# Fitting a nanobody to a bacterial Rieske protein

The starting design is a 112-residue nanobody that sits against several strands and loops of a bacterial Rieske domain-containing protein. All structures and binding outcomes here are computed estimates, and none has been measured.

Target: MTSDTRLRRIDLLALADLPDGTMQMAFVDGIDQVIVIHTGGTVRAFQGICTHEYFELDKGFLTGGGSPGPDGRPVGTITCALHLSRFDLADGEALDPPAELPLMAYPVIIEDGRVLIEVPEGPLPVNE

Starting nanobody: EVQLVESGGGLVQAGGSLRLSCVASGISIRYHQLAWYRQPPGNERDWVATIADTTTYYADSVKGRFTVSRDNAKNTLYLQMNSLEPEDTATYYCWDDYYGIWGQGTLVTVSS

Modelled complex:
């Protein structure tokens, strides 16, 4: 347990610009990619790059399935367009090969209509 | 220790009201997406309401009857339940999206 890890809050986008059922890529420090997804009444943020091979997840699609979400319906999945691996939007778990590692999930906070993530200072953690 | 503790459940007649509370300890809920879910006896957990900043969302089955709110100074999430129906009988759970944690639940029984 590394309770002394310094955290930073990173403003990504306006909640009003992310209607339910949509996603957007945001950039941290100008280079690191975060996919921000609003499904089932909840905004979630994950690494923007597929865990199997480097590929931008905003070029993929939001698909059905996944764990039950806040509205009682499946929360959905995101499908990477390169090799069609799906990831569960409840927690980022990889559901189909060739991806095996989950998407790194970033805790979301909402302040004054803005979507932010709270991450450790330094390089954005990613699974690869 | 990070905990969410629900309270305020009980037995109430149809048409009545209850106010549920969910007190967080060991964490601040100030900027978190927070939600109420319920699990009717013998059924899966269903979403009830979410609050994100000042924006609230509700399941169709509770719109106009339930109100979610929070008091950041008391670190507490509330669910005001009015015009209760027997179908609202369930164990009600609060959820903090930031930590991904559930409370332990409070039982609401609505009798006809």
């Amino acid at each position: 347990m590394t309770s002394d890890t310094r955290l930073r809050r990173i403003d990504l986008l306006a909640l009003a610009d992310l209607p339910d059922g949509t996603m957007q890529m945001a950039f941290v420090d100008g280079i690191d990619q975060v996919i921000v997804i609003h499904t089932g009444g909840t905004v979630r943020a994950f690494q923007g790059i597929c865990t199997h091979e480097y590929f931008e997840l905003d070029k993929g699609f939001l698909t059905g399935g996944g764990s039950p979400g806040p509205d009682g319906r499946p929360v959905g999945t995101i499908t990477c367009a390169l090799h069609l691996s799906r990831f569960d939007l409840a927690d980022g778990e990889a559901l189909d090969p060739p991806a095996e590692l989950p998407l790194m999930a970033y805790p979301v906070i909402i302040e004054d209509g803005r979507v932010l993530i709270e991450v450790p200072e330094g390089p954005l953690p990613v699974n690869e | 220790e990070v905990q969410l503790v629900e309270s305020g459940g009980g037995l109430v007649q149809a048409g009545g009201s209850l106010r549920l509370s969910c007190v967080a300890s060991g964490i601040s809920i100030r900027y978190h997406q927070l939600a109420w879910y319920r699990q009717p006896p013998g059924n899966e957990r269903d979403w009830v309401a979410t609050i994100a900043d000042t924006t609230t969302y509700y399941a169709d089955s509770v719109k106009g009857r339930f109100t979610v709110s929070r008091d950041n100074a008391k670190n507490t999430l509330y669910l005001q339940m009015n015009s209760l129906e027997p179908e609202d009988t369930a164990t009600y759970y609060c959820w903090d999206d930031y930590y991904g944690i559930w409370g332990q639940g409070t039982l609401v029984t609505v009798s006809s």

Residues are numbered sequentially along each chain, without an antibody numbering scheme. The nanobody's Y31 and Q33 (CDR1), D53 (CDR2) and Y98 (CDR3) gather around the target stretch from P107 to G113. Its D97, also in CDR3, forms a salt bridge with target R44, while framework residue Y37 rests on target P70.

Each candidate applies swaps to the baseline, the best design so far, and is compared with it. Swaps always name nanobody residues.

## 1. Y31T + D97L + Y98N

Y31 lies against target R9, I109 and E111, hydrogen bonding to E111 and, backbone to backbone, to I110. D97 pairs with target R44. Y98 covers target P107, I109 and E118 and hydrogen bonds to E118.

The candidate is a poorer predicted binder, with no reliable placement on the target. Losing two aromatic rings and a salt bridge together may be too much, though the cost cannot be divided among them.

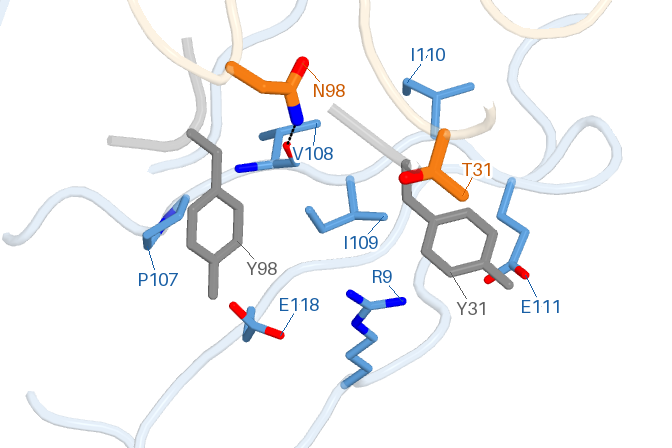
Y31T and Y98N near target R9, I109, E111 and E118, with old side chains gray, new ones orange and target residues blue. In every panel, a dashed line is a polar contact in that particular model; a bond that most other predictions lack is treated as absent in the text.

## 2. D53N

D53 touches target I110 and D112 and hydrogen bonds to the backbone of D112 and G113. Its negative charge sits close to that of D112.

Predicted affinity is lower, and the binding geometry becomes uncertain. Asparagine removes the repulsion while keeping the shape, so the result suggests that the carboxylate's bonds to the target backbone are worth more than the repulsion costs.

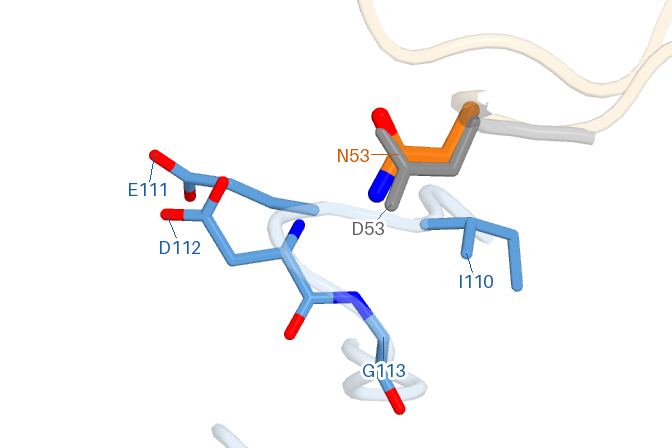
D53N laid onto the baseline's pose, beside target I110, D112 and G113.

## 3. Q33H + D53F

Q33 nestles against target V43 and I110 and hydrogen bonds to the V43 backbone. D53 holds the backbone of the target's D112–G113 loop.

This pair is predicted to be harmful, leaving no dependable pose. Phenylalanine cannot replace aspartate's hydrogen bonds, and histidine may not reproduce glutamine's reach. Either could be responsible.

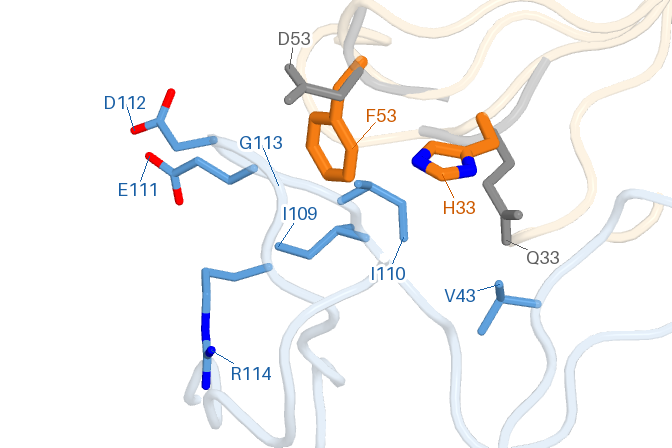
Q33H and D53F laid onto the baseline's pose, with target V43, I110, D112 and G113.

## 4. Y31T + Y98Q

Both tyrosines lean on target I109, and each hydrogen bonds to a target glutamate, Y31 to E111 and Y98 to E118.

The nanobody is predicted to bind more weakly, and its position is unresolved. Threonine and glutamine can still form hydrogen bonds, but they probably cover the greasy isoleucine less well than rings do.

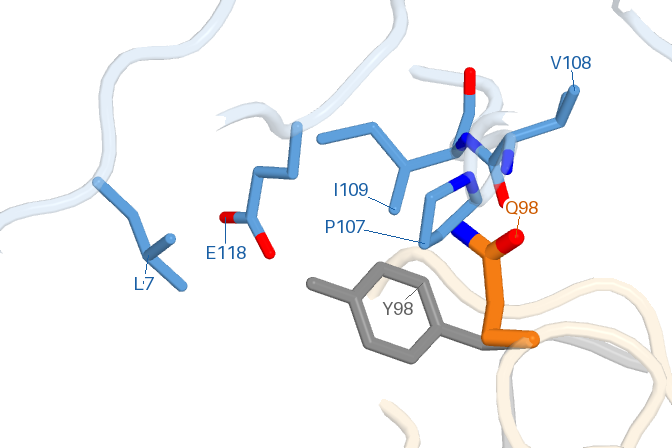
Y98Q laid onto the baseline's pose, near target P107, I109 and E118.

## 5. Y98K

Y98 spans the nonpolar target residues P107 and I109 and reaches the acidic E118.

Lysine here makes a poorer predicted binder, without a trustworthy pose. It could in principle pair with E118, but a thin, flexible chain seems an inadequate substitute for a broad ring. With only one swap, the loss belongs to position 98.

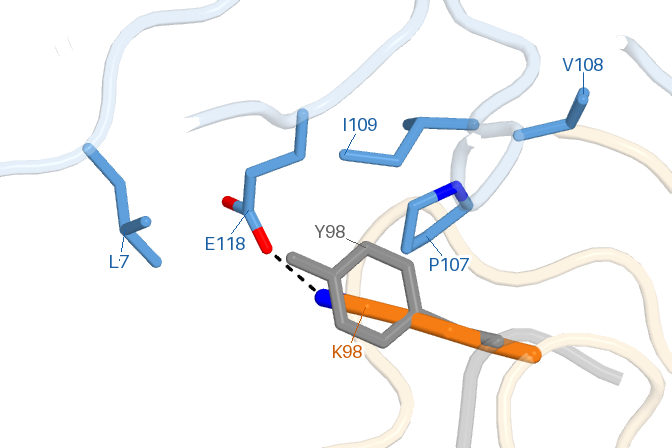
Y98K beside target P107, I109 and E118.

## 6. D53M

D53 combines contact with the hydrophobic target I110 and hydrogen bonds to the loop just beyond it.

Predicted affinity falls, and no clear docking emerges. Methionine might suit I110, but it is a poor hydrogen-bond partner. Together with D53N, this suggests that simply removing the charge beside target D112 does not help.

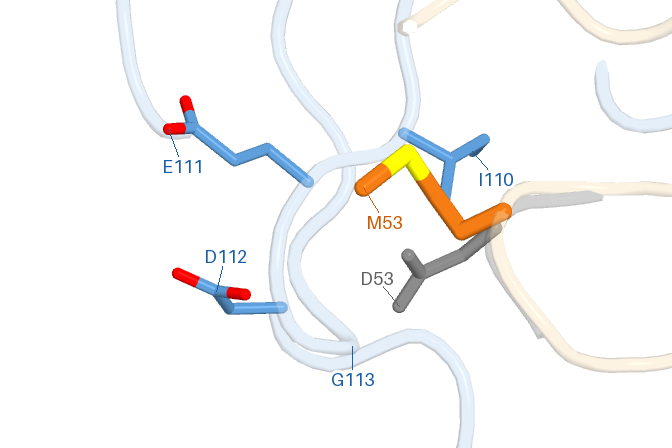
D53M laid onto the baseline's pose, next to target I110, D112 and G113.

## 7. H32Y + A52W + Y98Q

H32 in CDR1 only grazes target I109, and A52 in CDR2 just brushes target I110. Y98 has its fuller contact with target P107, I109 and E118.

The combination is predicted to be harmful, and the model cannot settle on an arrangement. The new rings may crowd the interface, but losing Y98 could explain the result without them.

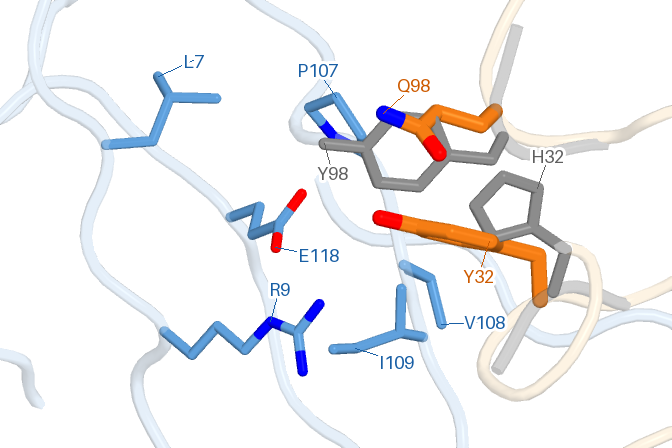
Y98Q and H32Y laid onto the baseline's pose, near target R9, P107, I109 and E118.

## 8. T50S + Y98I

T50 in CDR2 makes glancing contact with target G41. Y98 provides both a ring against target P107 and I109 and a hydrogen bond to E118.

This candidate is predicted to bind more weakly, with its placement in doubt. Isoleucine is hydrophobic but lacks tyrosine's reach and hydroxyl, a plausible cause, although T50S is not tested separately.

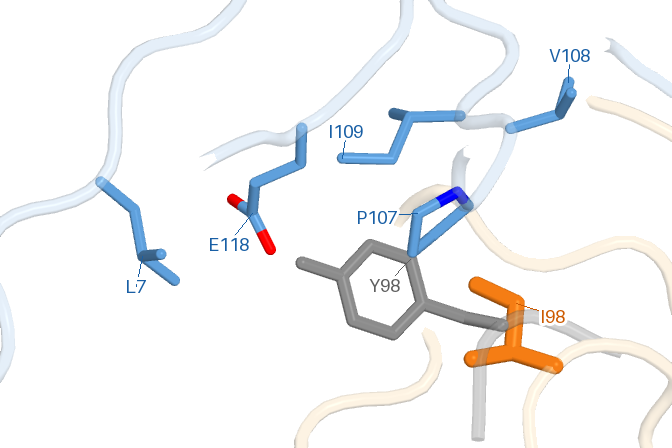
Y98I with target P107, I109 and E118.

## 9. Y31K + H32N + A52M

Y31 sits among target R9, I109 and E111, while H32 and A52 lightly touch target I109 and I110, respectively.

The result is a poorer predicted binder that lacks a convincing pose. Lysine could attract E111, but it also brings positive charge near R9 and gives up the ring. The other swaps' shares are unknown.

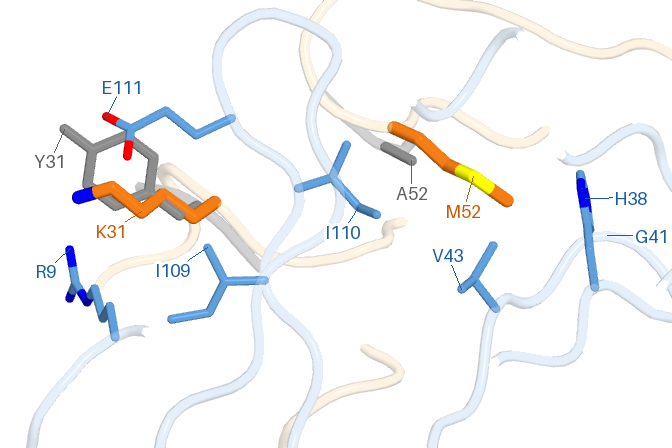
Y31K and A52M among target R9, V43, I109, I110 and E111.

## 10. Y31M + Q33W + Y98F

The side chains of Y31, Q33 and Y98 hydrogen bond to target E111, the V43 backbone and E118, respectively, and all rest on target I109 or I110.

Predicted affinity is lower, and the fit is left undefined. These swaps trade polar groups for hydrophobic surface, which may suit the isoleucines while neglecting the hydrogen-bond partners around them.

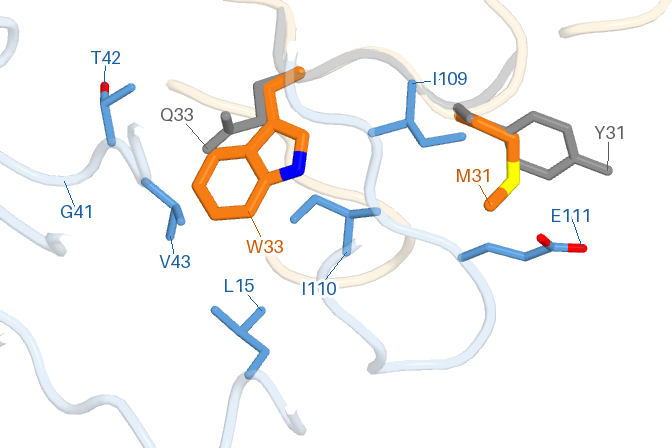
Q33W and Y31M laid onto the baseline's pose, near target V43, I109, I110 and E111.

## 11. Y31Q + Q33F + D53Y

These positions surround target I110. Y31 bonds to its backbone, while Q33 and D53 touch it and bond to the target backbone at V43 and D112–G113, respectively.

The swaps are predicted to be harmful, with no credible binding mode. Putting rings at 33 and 53 probably disrupts close polar fits, and removing the ring at 31 may add to the loss.

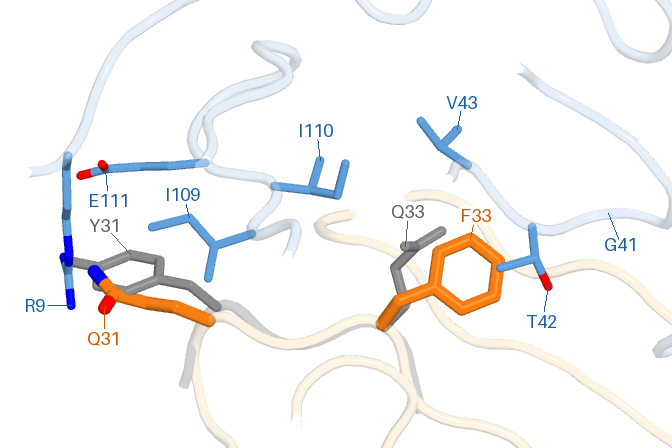
Y31Q and Q33F laid onto the baseline's pose, with target R9, V43, I109 and I110.

## 12. T54S + D97Q + G100E

T54 in CDR2 and G100 in CDR3 have no consistent contact with the target. D97 supplies the salt bridge to target R44.

This candidate is a better predicted binder, and all three swaps enter the baseline. E100 now makes the bridge to R44, and Q97 settles against target T42, as do the nanobody's Q33 and W95. S54 still has no steady partner. Moving the acid seems to preserve the charge pair while allowing more packing, but no swap is isolated.

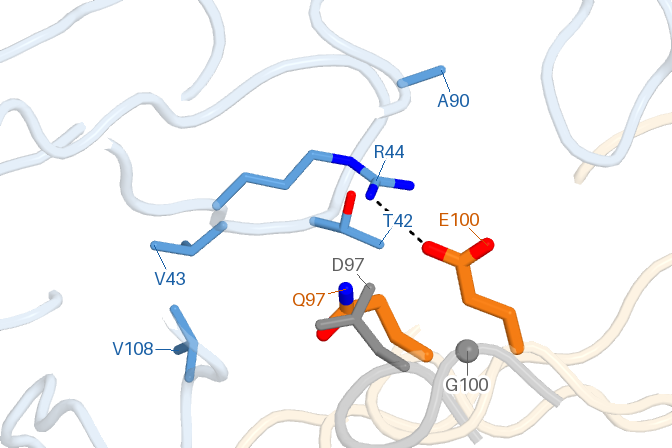
D97Q and G100E near target T42, V43 and R44.

## 13. A52I + D53E + E100F

A52 now rests on target I110. D53 contacts target I110, E111 and D112 and bonds to the D112–G113 backbone, while E100 pairs with target R44.

Predicted affinity is far lower, and the pose is no longer reliable. Phenylalanine cannot form the salt bridge, and glutamate may be too long for aspartate's bonds. The branched isoleucine's effect cannot be separated from these.

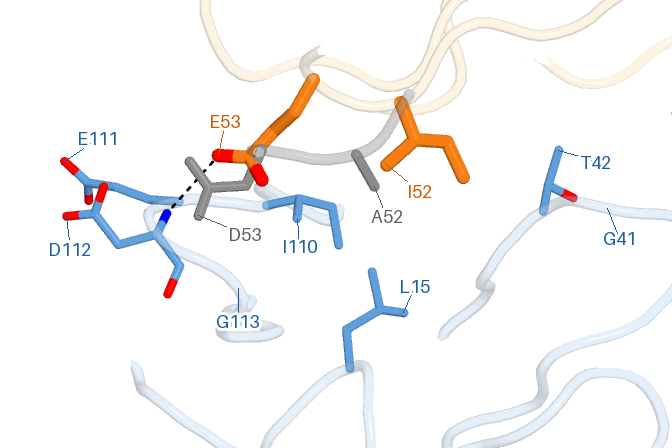
D53E and A52I beside target I110, E111, D112 and G113.

## 14. T50H + Y57N + Y98K

T50 skims target G41, Y57 in CDR2 leans on target H38, and Y98 lies across target P107, I109 and E118.

The nanobody is predicted to bind much more weakly and finds no well-supported position. Y98K was already unfavorable alone in the starting design, and removing the ring against H38 may compound it.

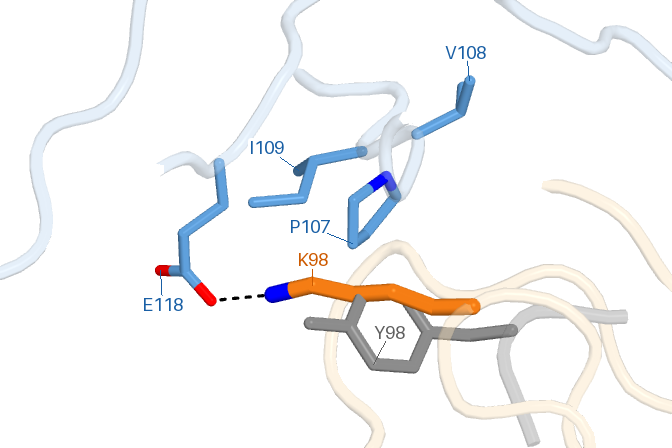
Y98K near target P107, V108, I109 and E118.

## 15. S28D

S28 lies in CDR1 and has no lasting contact with the target.

The swap is predicted to be helpful and joins the baseline. D28 has no steady target partner either, and the nanobody's D53 loses its contact with target E111. The contacts do not explain the gain, though an effect on loop shape or overall charge is possible.

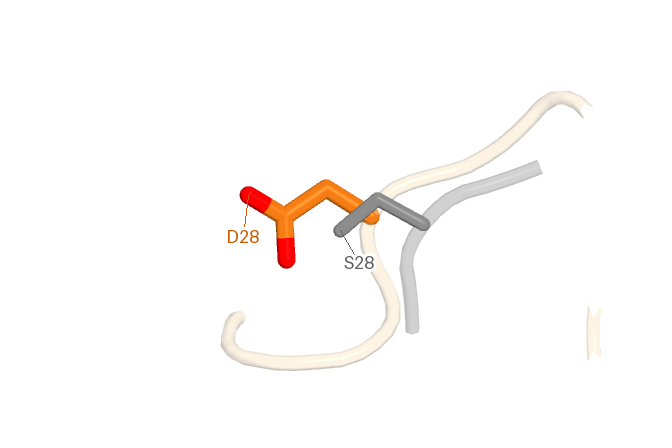
S28D, with no target residue close enough to be drawn.

## 16. Y31R + Q33N

Y31 rests on target R9, I109 and E111 and keeps its backbone bond to I110. Q33 contacts target T42, V43 and I110 and bonds to the V43 backbone.

This is a much poorer predicted binder, with an uncertain docking. Asparagine may fall short of V43, and arginine could be repelled by R9. Either or both may matter.

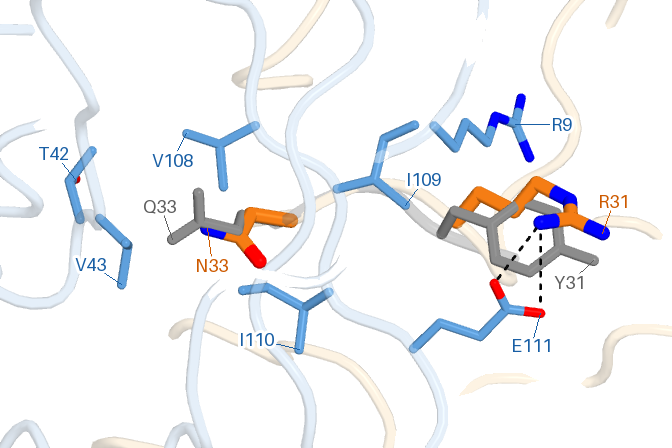
Q33N and Y31R among target R9, T42, V43, I109 and I110.

## 17. A52L + T55A

A52 offers only a methyl group to target I110. T55 in CDR2 just reaches L15, in a target helix.

Predicted affinity is far higher, and both swaps pass into the baseline. L52 sits against I110, while A55 has no regular target contact. The framework contacts also shift: Y37 moves from target P70 and D71 to P68 and G72, and R45 picks up P70 as the CDR3 residue W95 leaves it.

Leucine probably covers I110 more fully, but T55A and the reseating may contribute. Earlier enlargements at 52 all came with swaps at 31, 53 or 98, so they say little about the room available.

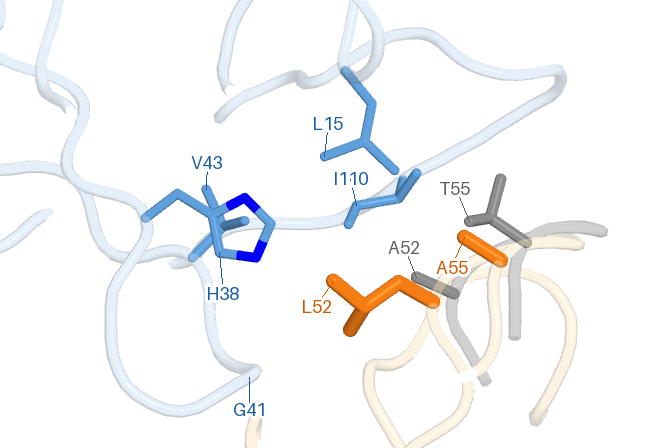
A52L and T55A near target L15, H38, V43 and I110.

## 18. Y31F + Y98V

Y31 contacts target R9, I109 and E111 and bonds to the I110 backbone. Y98 covers target P107, V108 and I109 and hydrogen bonds to E118.

The pair is predicted to be very harmful. F31 keeps the backbone bond and touches I110 and E111, but loses R9 and I109. V98 retains only I109. The nanobody's Q33 gains a bond to the target V108 backbone but leaves T42 and I110, and Y37 leaves target P68. New contacts from L52 to target V43 and Y57 to target G41 apparently cannot offset the reduced coverage and the lost E118 bond.

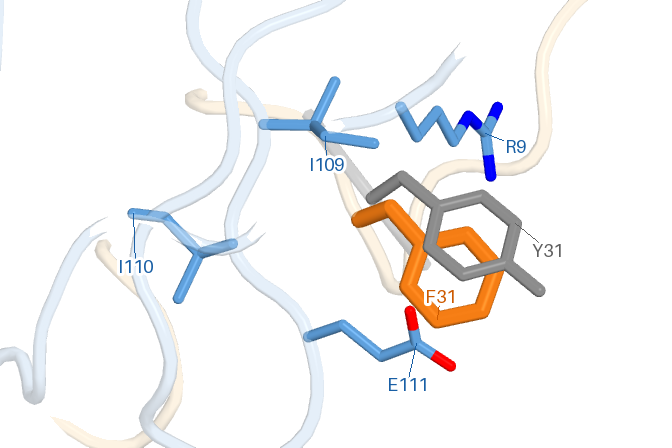
Y31F beside target R9, I109, I110 and E111.

## The best design

Candidate 17 is the best overall, carrying S28D + A52L + T54S + T55A + D97Q + G100E. It is a far better predicted binder than the start, and its interface is modelled with confidence.

Final nanobody: EVQLVESGGGLVQAGGSLRLSCVASGIDIRYHQLAWYRQPPGNERDWVATILDSATYYADSVKGRFTVSRDNAKNTLYLQMNSLEPEDTATYYCWDQYYEIWGQGTLVTVSS

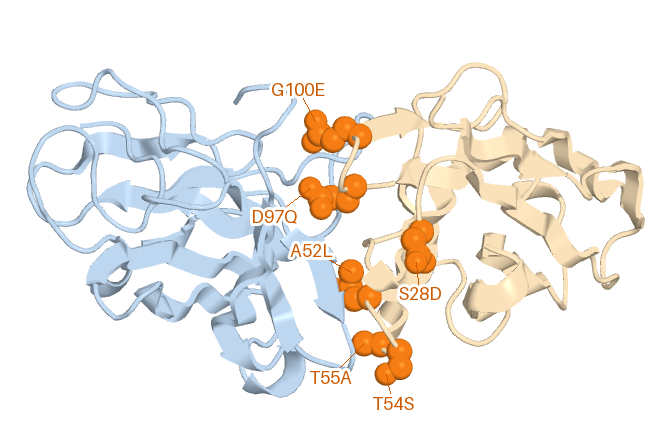
The final complex, with the target pale blue, the nanobody pale orange and side chains that differ from the start as orange spheres.

## What this target wants

The predictions favor covering target I109 and I110 while satisfying the polar groups around them. That means tyrosine at nanobody position 98, reaching from P107 to E118, and aspartate at 53, bonding to the G113 backbone despite the nearby D112. Single swaps support both. They also favor Y31 against target R9 and I109 and Q33 bonding to the V43 backbone, although these were only changed in combinations.

The favored additions are leucine at 52 against target I110, glutamine at 97 against T42 and R44, and glutamate at 100, which bridges to both R44 and R73 in the final model. Each arrived with other swaps. Aspartate at 28 is predicted to help for unclear reasons.

Around this core, the nanobody's Y57 meets target H38 and W95 meets T42 and G72. Framework residues Y37, E44, R45, W47 and W102 line the target's S67–G72 loop, though none was varied.

The predictions argue against giving up the rings at 31 and 98, replacing the polar side chains at 33 and 53, or leaving target R44 without an acidic partner.